The starting design is a 71-residue minibinder that lays its first helix, and the loop after it, across strands and loops of a bacterial protein annotated as 1-deoxy-D-xylulose-5-phosphate synthase. None of these binders has been made or tested, so all structures and binding effects are predictions.

Target sequence: MPSKSSTQSRIIWIECKGDDGIVGPARIGRVTFSKSGKSLYYRGDRFVTLAGQGFKSNYMRVGTHEHYWISRCRKDGRDALYNTDIVIDDEVQEEYWTEIRKKAENVNISCFQATGKTTR

Starting binder: DALLDDLLDFADRHFPLGDQSDEVAERIARRFARRNRDRYAALASGDFENSPLFREFRRSFRRDLREELRQ

Folding the sequences together gives this model.
């Protein structure tokens, strides 16, 4: 029997970091977590925590060398580390705007640009 | 608030996301930021993630998160 994880899902900010900077737009999507909390799953891929060892990154996609910044979606929208475009996955778009951002007037926005909050 | 941003980013780097709710993490970080704004403002620019301030935050975050989850 496969190990049964405690399933909970969250709407999460997901940004791939390549060798030369950000790869593609960031995404806002629904993820689930392994029971231990060390893995998360997004669109069929598994990501494991770097446990503080990443430079401006916290997860690695299993089976690859791709590092990611994967973080909470804040009410104030200050999620991006670097300037980036964002694409919101369709299945979470309404919930993201109404429940997290509390900006129901924005429910039809499927993409936008974010200003990074790089550390000094 | 640069300190709050730094604290939340630090928490996301050092603690699995599956172990923390967004509301709890923000509450813990805002409380720490409120109590430590002057110490943060005194830090020189650069990599402060190894500073005593951030080591205190890591310890405090772990303790406070455990307390929140116990409820």
């Amino acid at each position: 029997m496969p190990s049964k994880s405690s399933t909970q899902s969250r709407i999460i900010w997901i940004e791939c970091k390549g060798d030369d900077g950000i790869v593609g737009p960031a995404r806002i999507g629904r993820v689930t977590f392994s029971k231990s909390g060390k893995s998360l799953y997004y669109r069929g891929d598994r990501f494991v925590t770097l446990a503080g060892q990443g430079f401006k990154s916290n997860y690695m996609r299993v089976g690859t060398h791709e590092h990611y910044w994967i973080s909470r979606c804040r009410k104030d929208g200050r999620d991006a580390l670097y300037n980036t475009d964002i694409v919101i996955d369709d299945e979470v778009q309404e919930e993201y705007w109404t429940e997290i951002r509390k900006k129901a007037e924005n429910v039809n926005i499927s993409c936008f640009q974010a200003t990074g909050k790089t550390t000094r | 608030d640069a300190l709050l941003d730094d604290l939340l980013d630090f928490a996301d780097r050092h603690f699995p996301l599956g172990d923390q709710s967004d509301e709890v993490a923000e509450r813990i970080a805002r409380r720490f930021a409120r109590r430590n704004r002057d110490r943060y403002a005194a830090l020189a620019s650069g990599d402060f993630e190894n500073s005593p301030l951030f080591r205190e935050f890591r310890r405090s975050f772990r303790r406070d998160l455990r307390e929140e989850l116990r409820q």

Much of the interface is electrostatic. The binder's D5, D9, D12 and D22 form salt bridges with a basic stretch of the target comprising R10, R72, R74, R78 and K117. Binder R13 lies on target W69, while binder L17 nestles among the target's F33, Y59, I70 and S71, its backbone hydrogen bonded to R10 and Y59. Each round makes several replacements in the working design, the best so far, and is compared with it.

Round 1 tries D5H+R13M+L17I, and predicted binding is stronger. In the first helix, H5 gives up the aspartate's salt bridges but hydrogen bonds to target R74, R78 and K117 and rests against both arginines. M13 trades the arginine's hydrogen bonds to target G52 and G54 for contact with K56 and S57, staying on W69. An uncharged chain plausibly suits a spot beside a lysine and an aromatic ring. I17 keeps the leucine's partners. The credit can't be divided, and all three enter the working design.

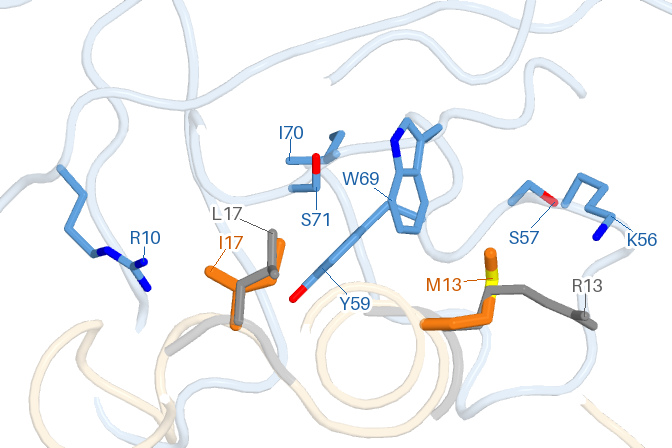
L17I and R13M near target R10, K56, Y59 and W69, with old side chains gray, new ones orange and target residues blue. Throughout, dashed lines are the polar contacts of just the one model drawn; only those that persist from model to model count as bonds in the text.

Round 2, I17Q+Q20M+D22E, is expected to give a much weaker binder. Q17 keeps its backbone hydrogen bonds but loses target I70, and its polar amide is probably a poor match for that hydrophobic patch. M20 cannot make the glutamine's hydrogen bond to target R72. At the start of the second helix, E22 touches R72 without the former salt bridges to it and R10.

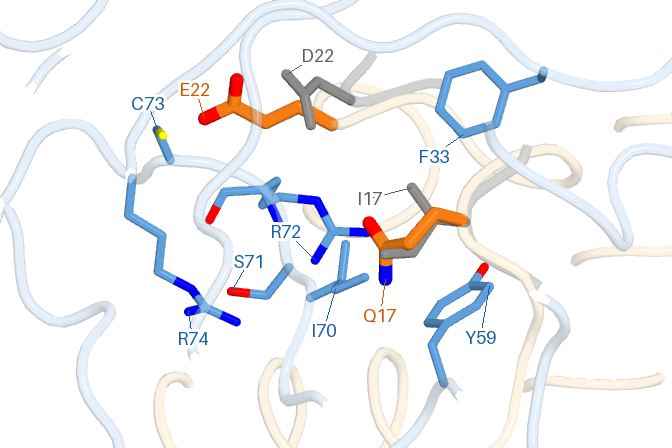
I17Q and D22E with target F33, Y59, I70 and R72.

With M13T+I17Q+Q71F in round 3, predicted binding is far weaker. The variant can't be placed reliably, so there are no new contacts to read. Threonine may be too short to cover target W69 as methionine does, and position 17 again turns polar. The binder's last residue, Q71, had only grazed the target.

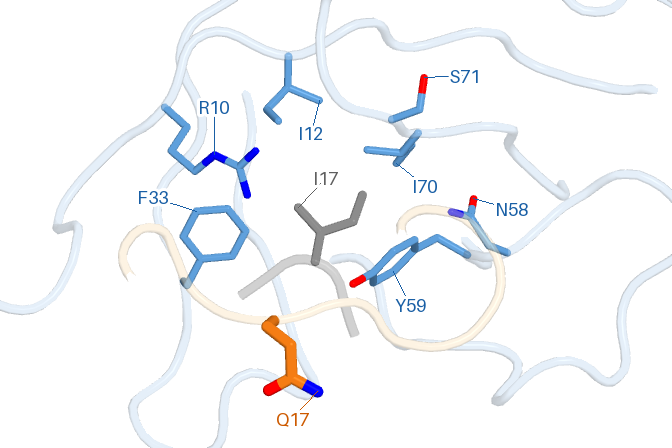
I17Q, laid onto the working design's pose, near target F33, Y59 and I70.

Round 4 brings M13D+H14N+D19H and a much weaker predicted binder, with no dependable binding position. Binder H14 and D19 had been at the fringe of the interface. That puts suspicion on M13D, which offers a small, charged carboxylate to the ring of target W69.

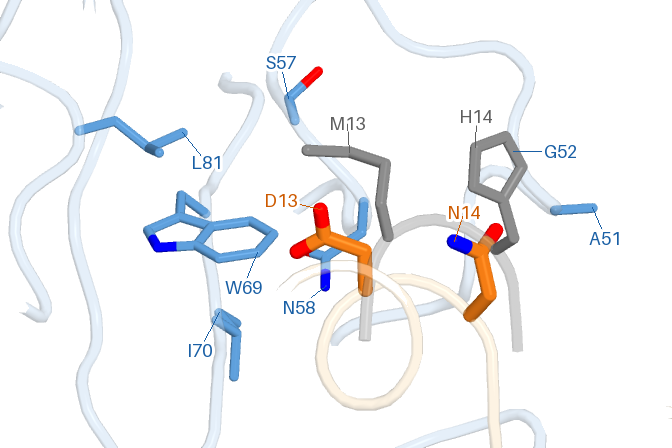
M13D and H14N, laid onto the working design's pose, near target G52, S57 and W69.

For H5D+G18P in round 5, predicted binding is much weaker. D5 recovers its salt bridges to target R74 and R78, but loses the histidine's hydrogen bonds and sits near the negative charge of target D76. P18 leans on target F33 and G37, where glycine made little contact, while binder I17 loses its backbone bond to target Y59. Proline may restrict a loop that needs glycine's freedom.

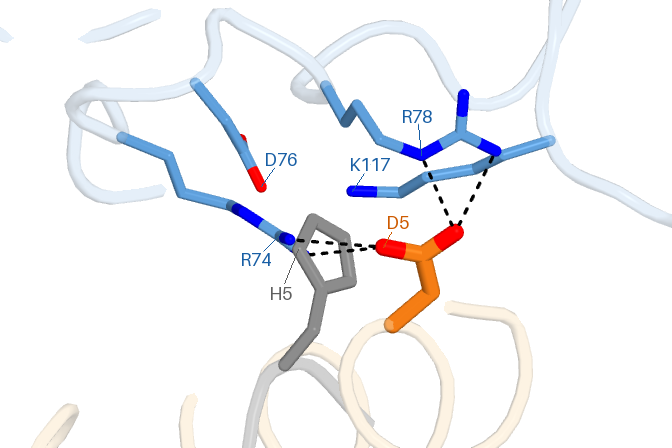
H5D among target R74, D76, R78 and K117.

Round 6 combines H5D+L8K+M13Q+I17S, and the expected result is a far weaker binder whose placement is uncertain. Both hydrophobic side chains at 13 and 17 become polar, the histidine goes, and K8 adds positive charge near target R72 and R74. Any of these could contribute.

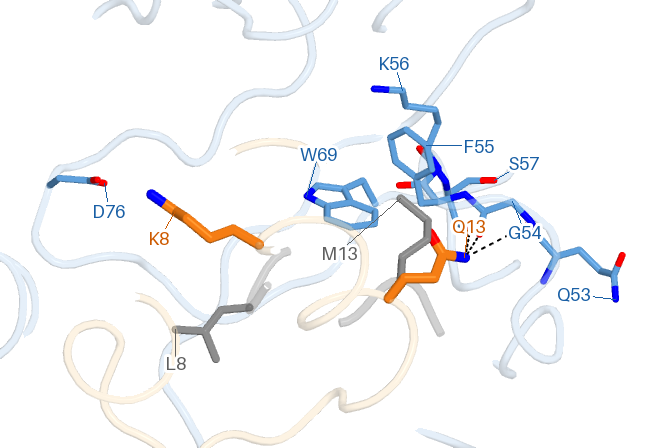
M13Q and L8K with target K56, S57, W69 and D76.

In round 7, L8I+Q20Y+D22E+G46L makes predicted binding stronger. I8 settles against target R72 and R74, which leucine only brushed; arginine stems offer a nonpolar surface that may suit its branched shape. Y20 keeps the backbone bond to target R10 but drops the bond to R72. E22 exchanges salt bridges for close contact with both of those arginines and a backbone bond to R72. L46, like the glycine before it, finds no lasting partner. Nearby, binder P16 meets target T49 and I17 reaches L40. All four replacements are carried forward, including D22E, which evidently depends on its company or was not the trouble in round 2.

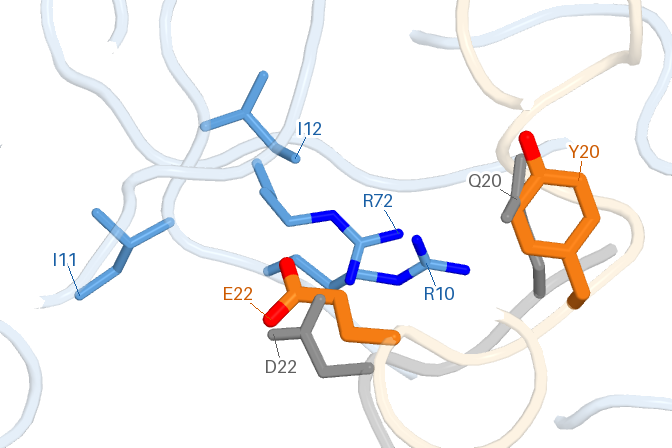
D22E and Q20Y beside target R10, I12 and R72.

Round 8 makes H14A+A42P, which is expected to be a stronger binder. The replaced residues' own contacts don't explain it: position 14 still only skims target A51 and G52, and position 42 stays off the target. Elsewhere, binder S45 gains a backbone hydrogen bond to target K56, and H5 regains one to the backbone of R78. Proline might steady the loop leading to S45. Both replacements join the working design.

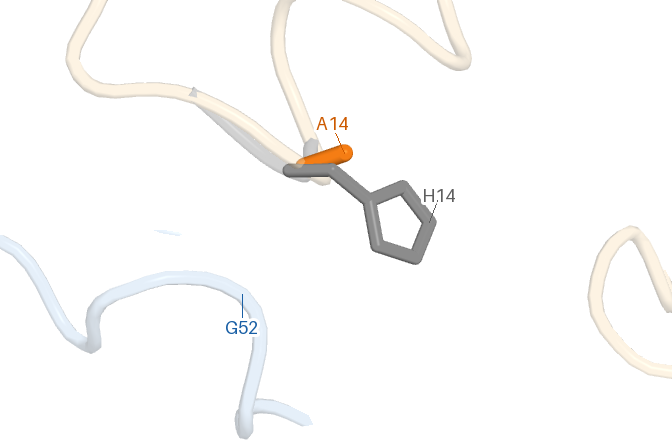
H14A next to target G52.

Under A14E+E22D in round 9, predicted binding becomes far weaker, and the complex has no trustworthy arrangement. The shorter D22 may not lie along target R10 and R72 as glutamate does, although earlier designs used it for salt bridges. E14 also puts bulk and charge beside target A51 and G52, so the cause stays open.

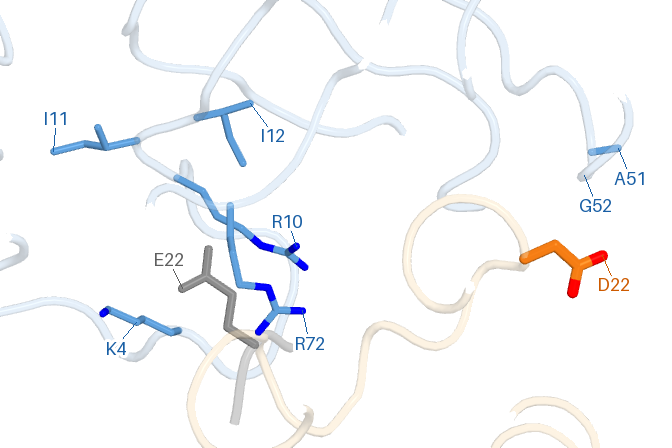
E22D, laid onto the working design's pose, near target R10, I12 and R72.

Round 10 tests I8L+A14E+P16V+E22D, a much weaker binder by prediction. It docks in a different way. L8 leaves target R72 and hardly reaches R74, E14 has no stable partner, and V16 meets I70 where proline met T49. D22 abandons the target's arginines for the backbone of K75. These changes may reflect the new placement as much as any one side chain.

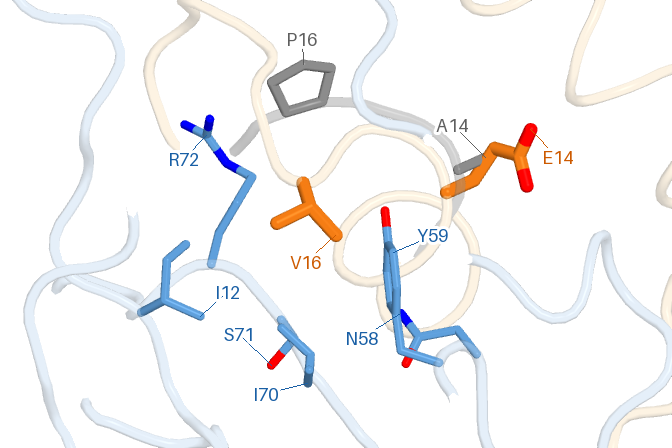
P16V and A14E near target Y59, I70 and R72, with the old binder laid onto the new pose.

Round 11 changes the loop with I17L+G18Q+Y20K, and predicted binding is much weaker. L17 stays in the hydrophobic patch but loses target L40 and the backbone bond to R10. Q18 adds contact with target F33 and hydrogen bonds to the backbone of S34 and G37. K20 lets go of R10 as well, perhaps repelled by its positive charge. The new bonds apparently don't make up for releasing that arginine.

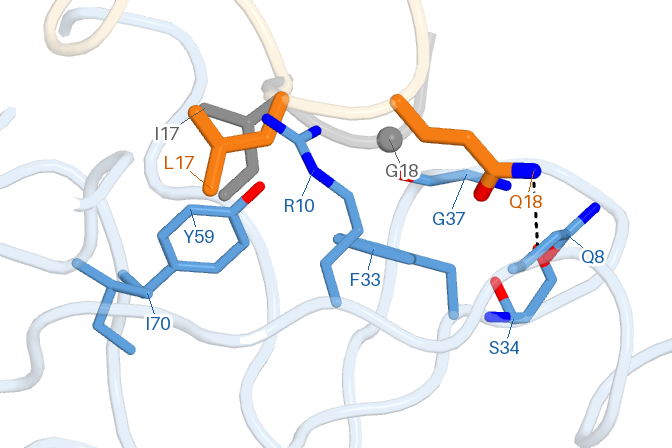
I17L and G18Q with target R10, F33, S34, G37 and Y59.

H5R+E22I, in round 12, is expected to be a weaker binder. R5 loses the histidine's hydrogen bonds and brings a positive charge close to target R78, a likely source of repulsion. I22 still touches target R72, but no longer holds R10 or makes the backbone bond.

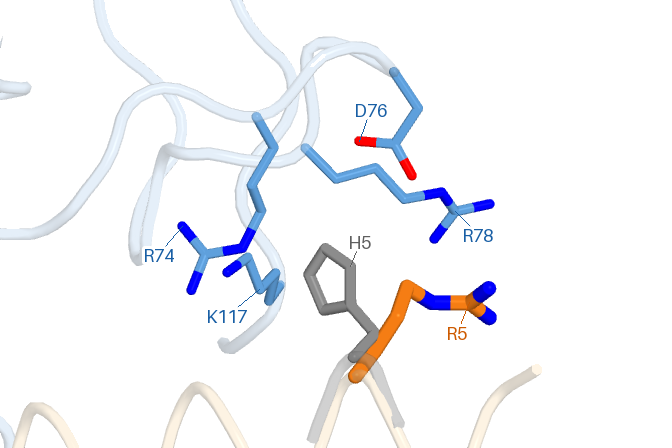
H5R among target R74, D76, R78 and K117.

In round 13, D9E+L46Q leaves predicted binding weaker. E9 keeps target W69 and the salt bridge to K117 but loses the one to R74, suggesting that aspartate's shorter reach fits better. L46 has come to rest on target T118 in the working design, whereas Q46 merely grazes K56. Its neighbor, binder S45, loses the bond to K56.

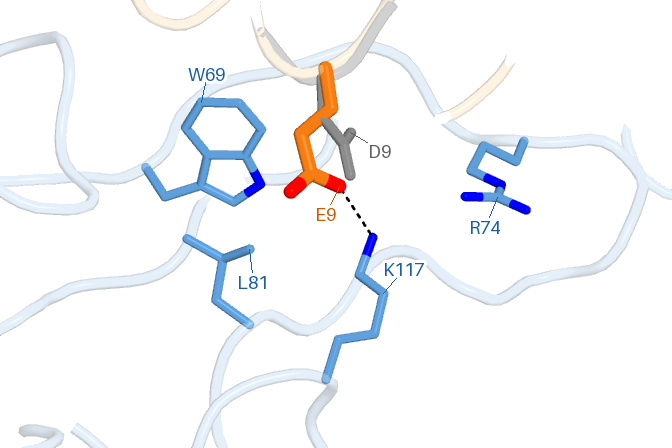
D9E with target W69, R74, L81 and K117.

Round 14 applies H5K+M13L+A14S+A25P, and predicted binding is far weaker, with no reliable fit to the target. K5 would bring positive charge to a basic patch, and L13 may not follow methionine's path among target K56, W69 and L81. Positions 14 and 25 had only slight contact, though proline could distort the binder's second helix.

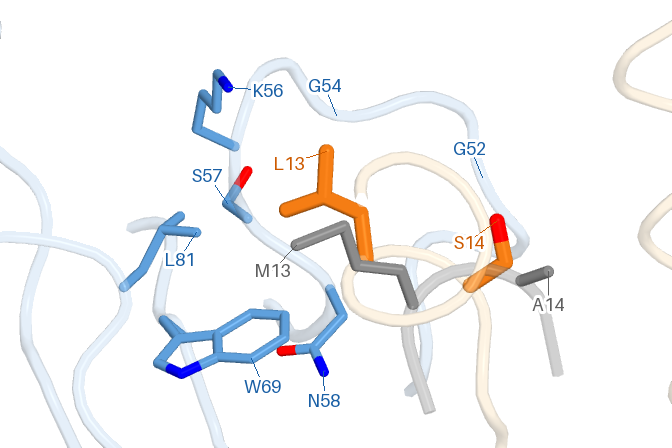
M13L and A14S near target G52, K56, W69 and L81.

A much weaker binder is expected from S21W+A25D in round 15. The large W21 reaches target I12 and R72, where serine only brushed R10, and D25 loses alanine's light touch on R72. The binder moves, and H5 loses hydrogen bonds to target R74 and K117, as does I17 to R10. Making room for tryptophan may cost more than its contacts return.

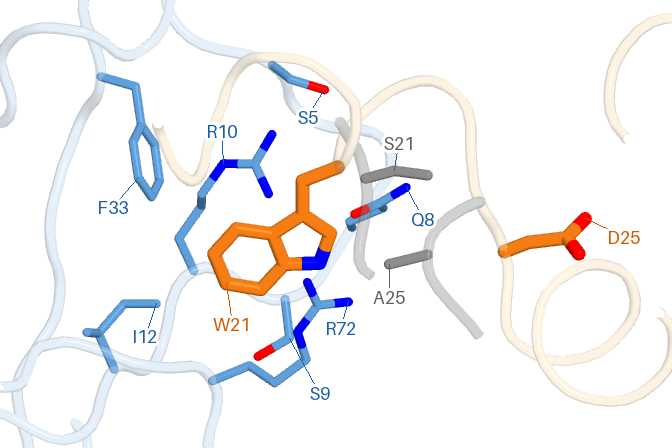
S21W and A25D near target R10, I12 and R72.

Round 16 introduces D9K+A14L+I17M, for which predicted binding is much weaker. Reversing the charge at position 9 removes the salt bridges to target R74 and K117, and the lysine pairs with D79 instead. M17 keeps its backbone bonds but trades contact with target L40 and Y59 for I12 and S71, while L14 remains peripheral. The binder slides, and H5 loses its hydrogen bonds to target R74 and R78, so a new salt bridge seems little help if the helix is displaced.

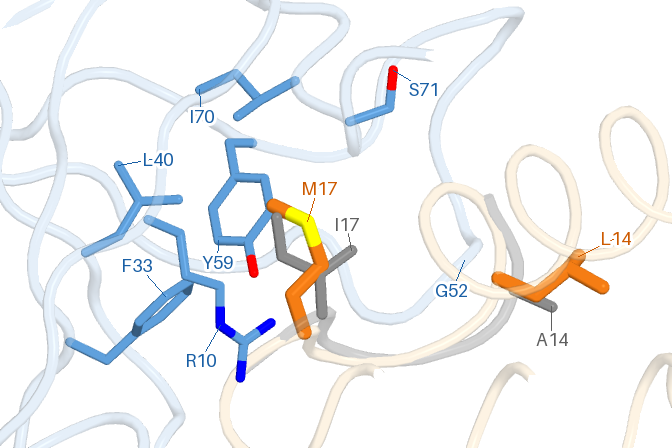
I17M and A14L with target F33, L40, G52, Y59 and I70.

Round 17's H5Q+M13D is predicted to be a far weaker binder, and it finds no convincing seat. Glutamine can hydrogen bond but lacks histidine's flat ring to lay against the target's arginines. As in round 4, aspartate probably makes a poor cover for target W69.

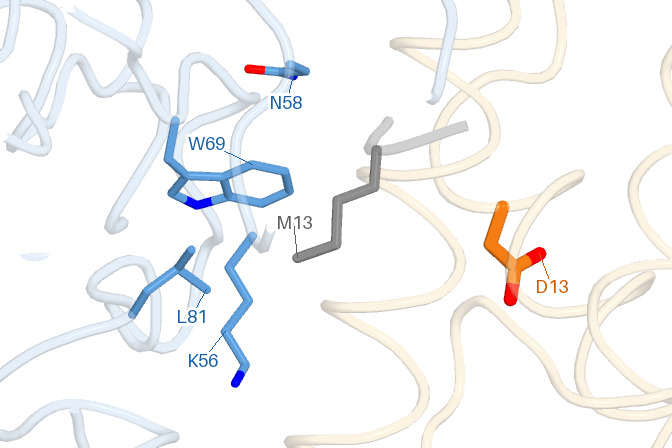
M13D, laid onto the working design's pose, near target K56, W69 and L81.

With D12S+E23A+L46M in round 18, predicted binding is much weaker. S12 hydrogen bonds to target N58 but gives up aspartate's salt bridge to R72 and its contacts with W69 and S71. Position 23 stays off the target, and M46 leaves T118 to skim T119. The binder changes position and H5 loses hydrogen bonds, which suggests that D12 helps hold the helix in register.

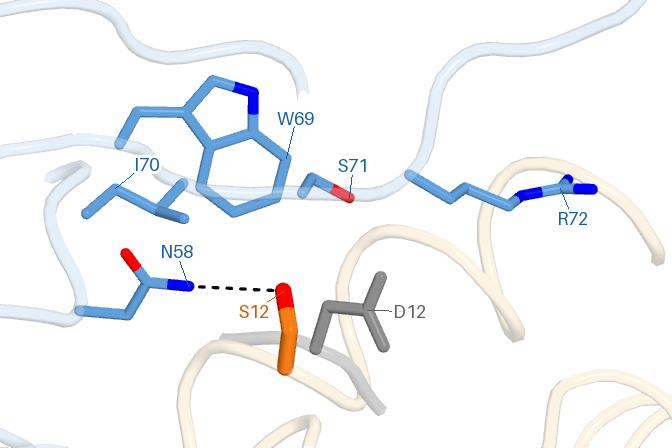
D12S with target N58, W69, S71 and R72.

Round 19 makes H5D+A14Y+G18P+S45N and is expected to give a much weaker binder. D5 again swaps histidine's hydrogen bonds for salt bridges to target R74 and R78. Y14 rests on target G52, P18 meets F33 and G37, and N45 adds hydrogen bonds to T118 and T119. Meanwhile binder I8, D9 and D12 lose contacts with target R72, W69 and S71, respectively. Gains at the edges apparently don't offset a looser first helix.

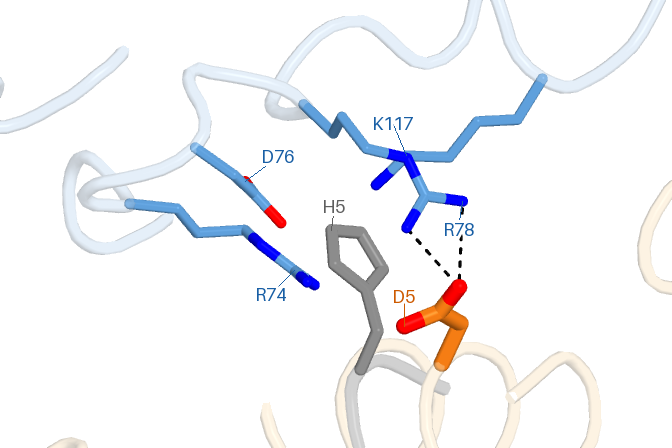
H5D beside target R74, D76, R78 and K117.

The best design overall is the one from round 8, carrying D5H+L8I+R13M+H14A+L17I+Q20Y+D22E+A42P+G46L. Its predicted binding is far stronger than that of the start, and its interface is modelled with confidence.

Final binder: DALLHDLIDFADMAFPIGDYSEEVAERIARRFARRNRDRYAPLASLDFENSPLFREFRRSFRRDLREELRQ

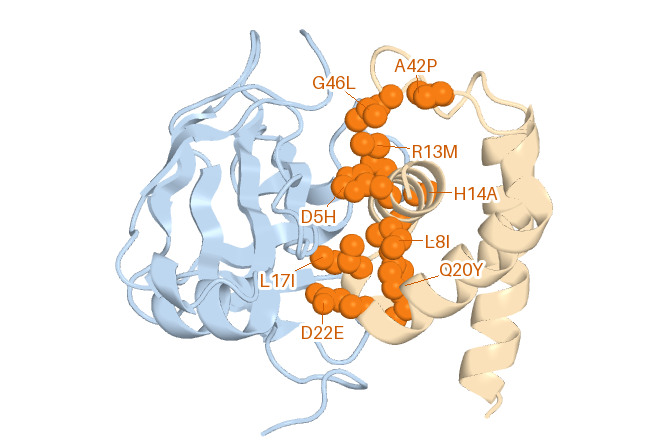
The final complex, with the target pale blue, the binder pale orange and side chains that differ from the start as orange spheres.

No replacement was tested alone, so the lessons rest on recurring patterns. On the binder's first helix, the predictions favor histidine at 5 against target R74, R78 and K117, and isoleucine at 8 against R72 and R74. They favor aspartates at 9 and 12, the former pairing with target R74 and K117 and the latter with R72, and a flexible, hydrophobic methionine at 13 over W69. A small alanine serves at 14.

In the following loop, the favored pattern is isoleucine at 17 among target F33, L40, Y59 and I70, glycine at 18, and a backbone that bonds to target R10 from both 17 and the tyrosine at 20. Glutamate at 22 lies along target R10 and R72, while binder S45 and L46 add a smaller foothold at K56 and T118.

The predictions argue against positive charges facing the target's arginines, polar side chains at 13 or 17, proline at 18, and extra contacts at the rim that come at the expense of the first helix's hold or the loop's backbone hydrogen bonds.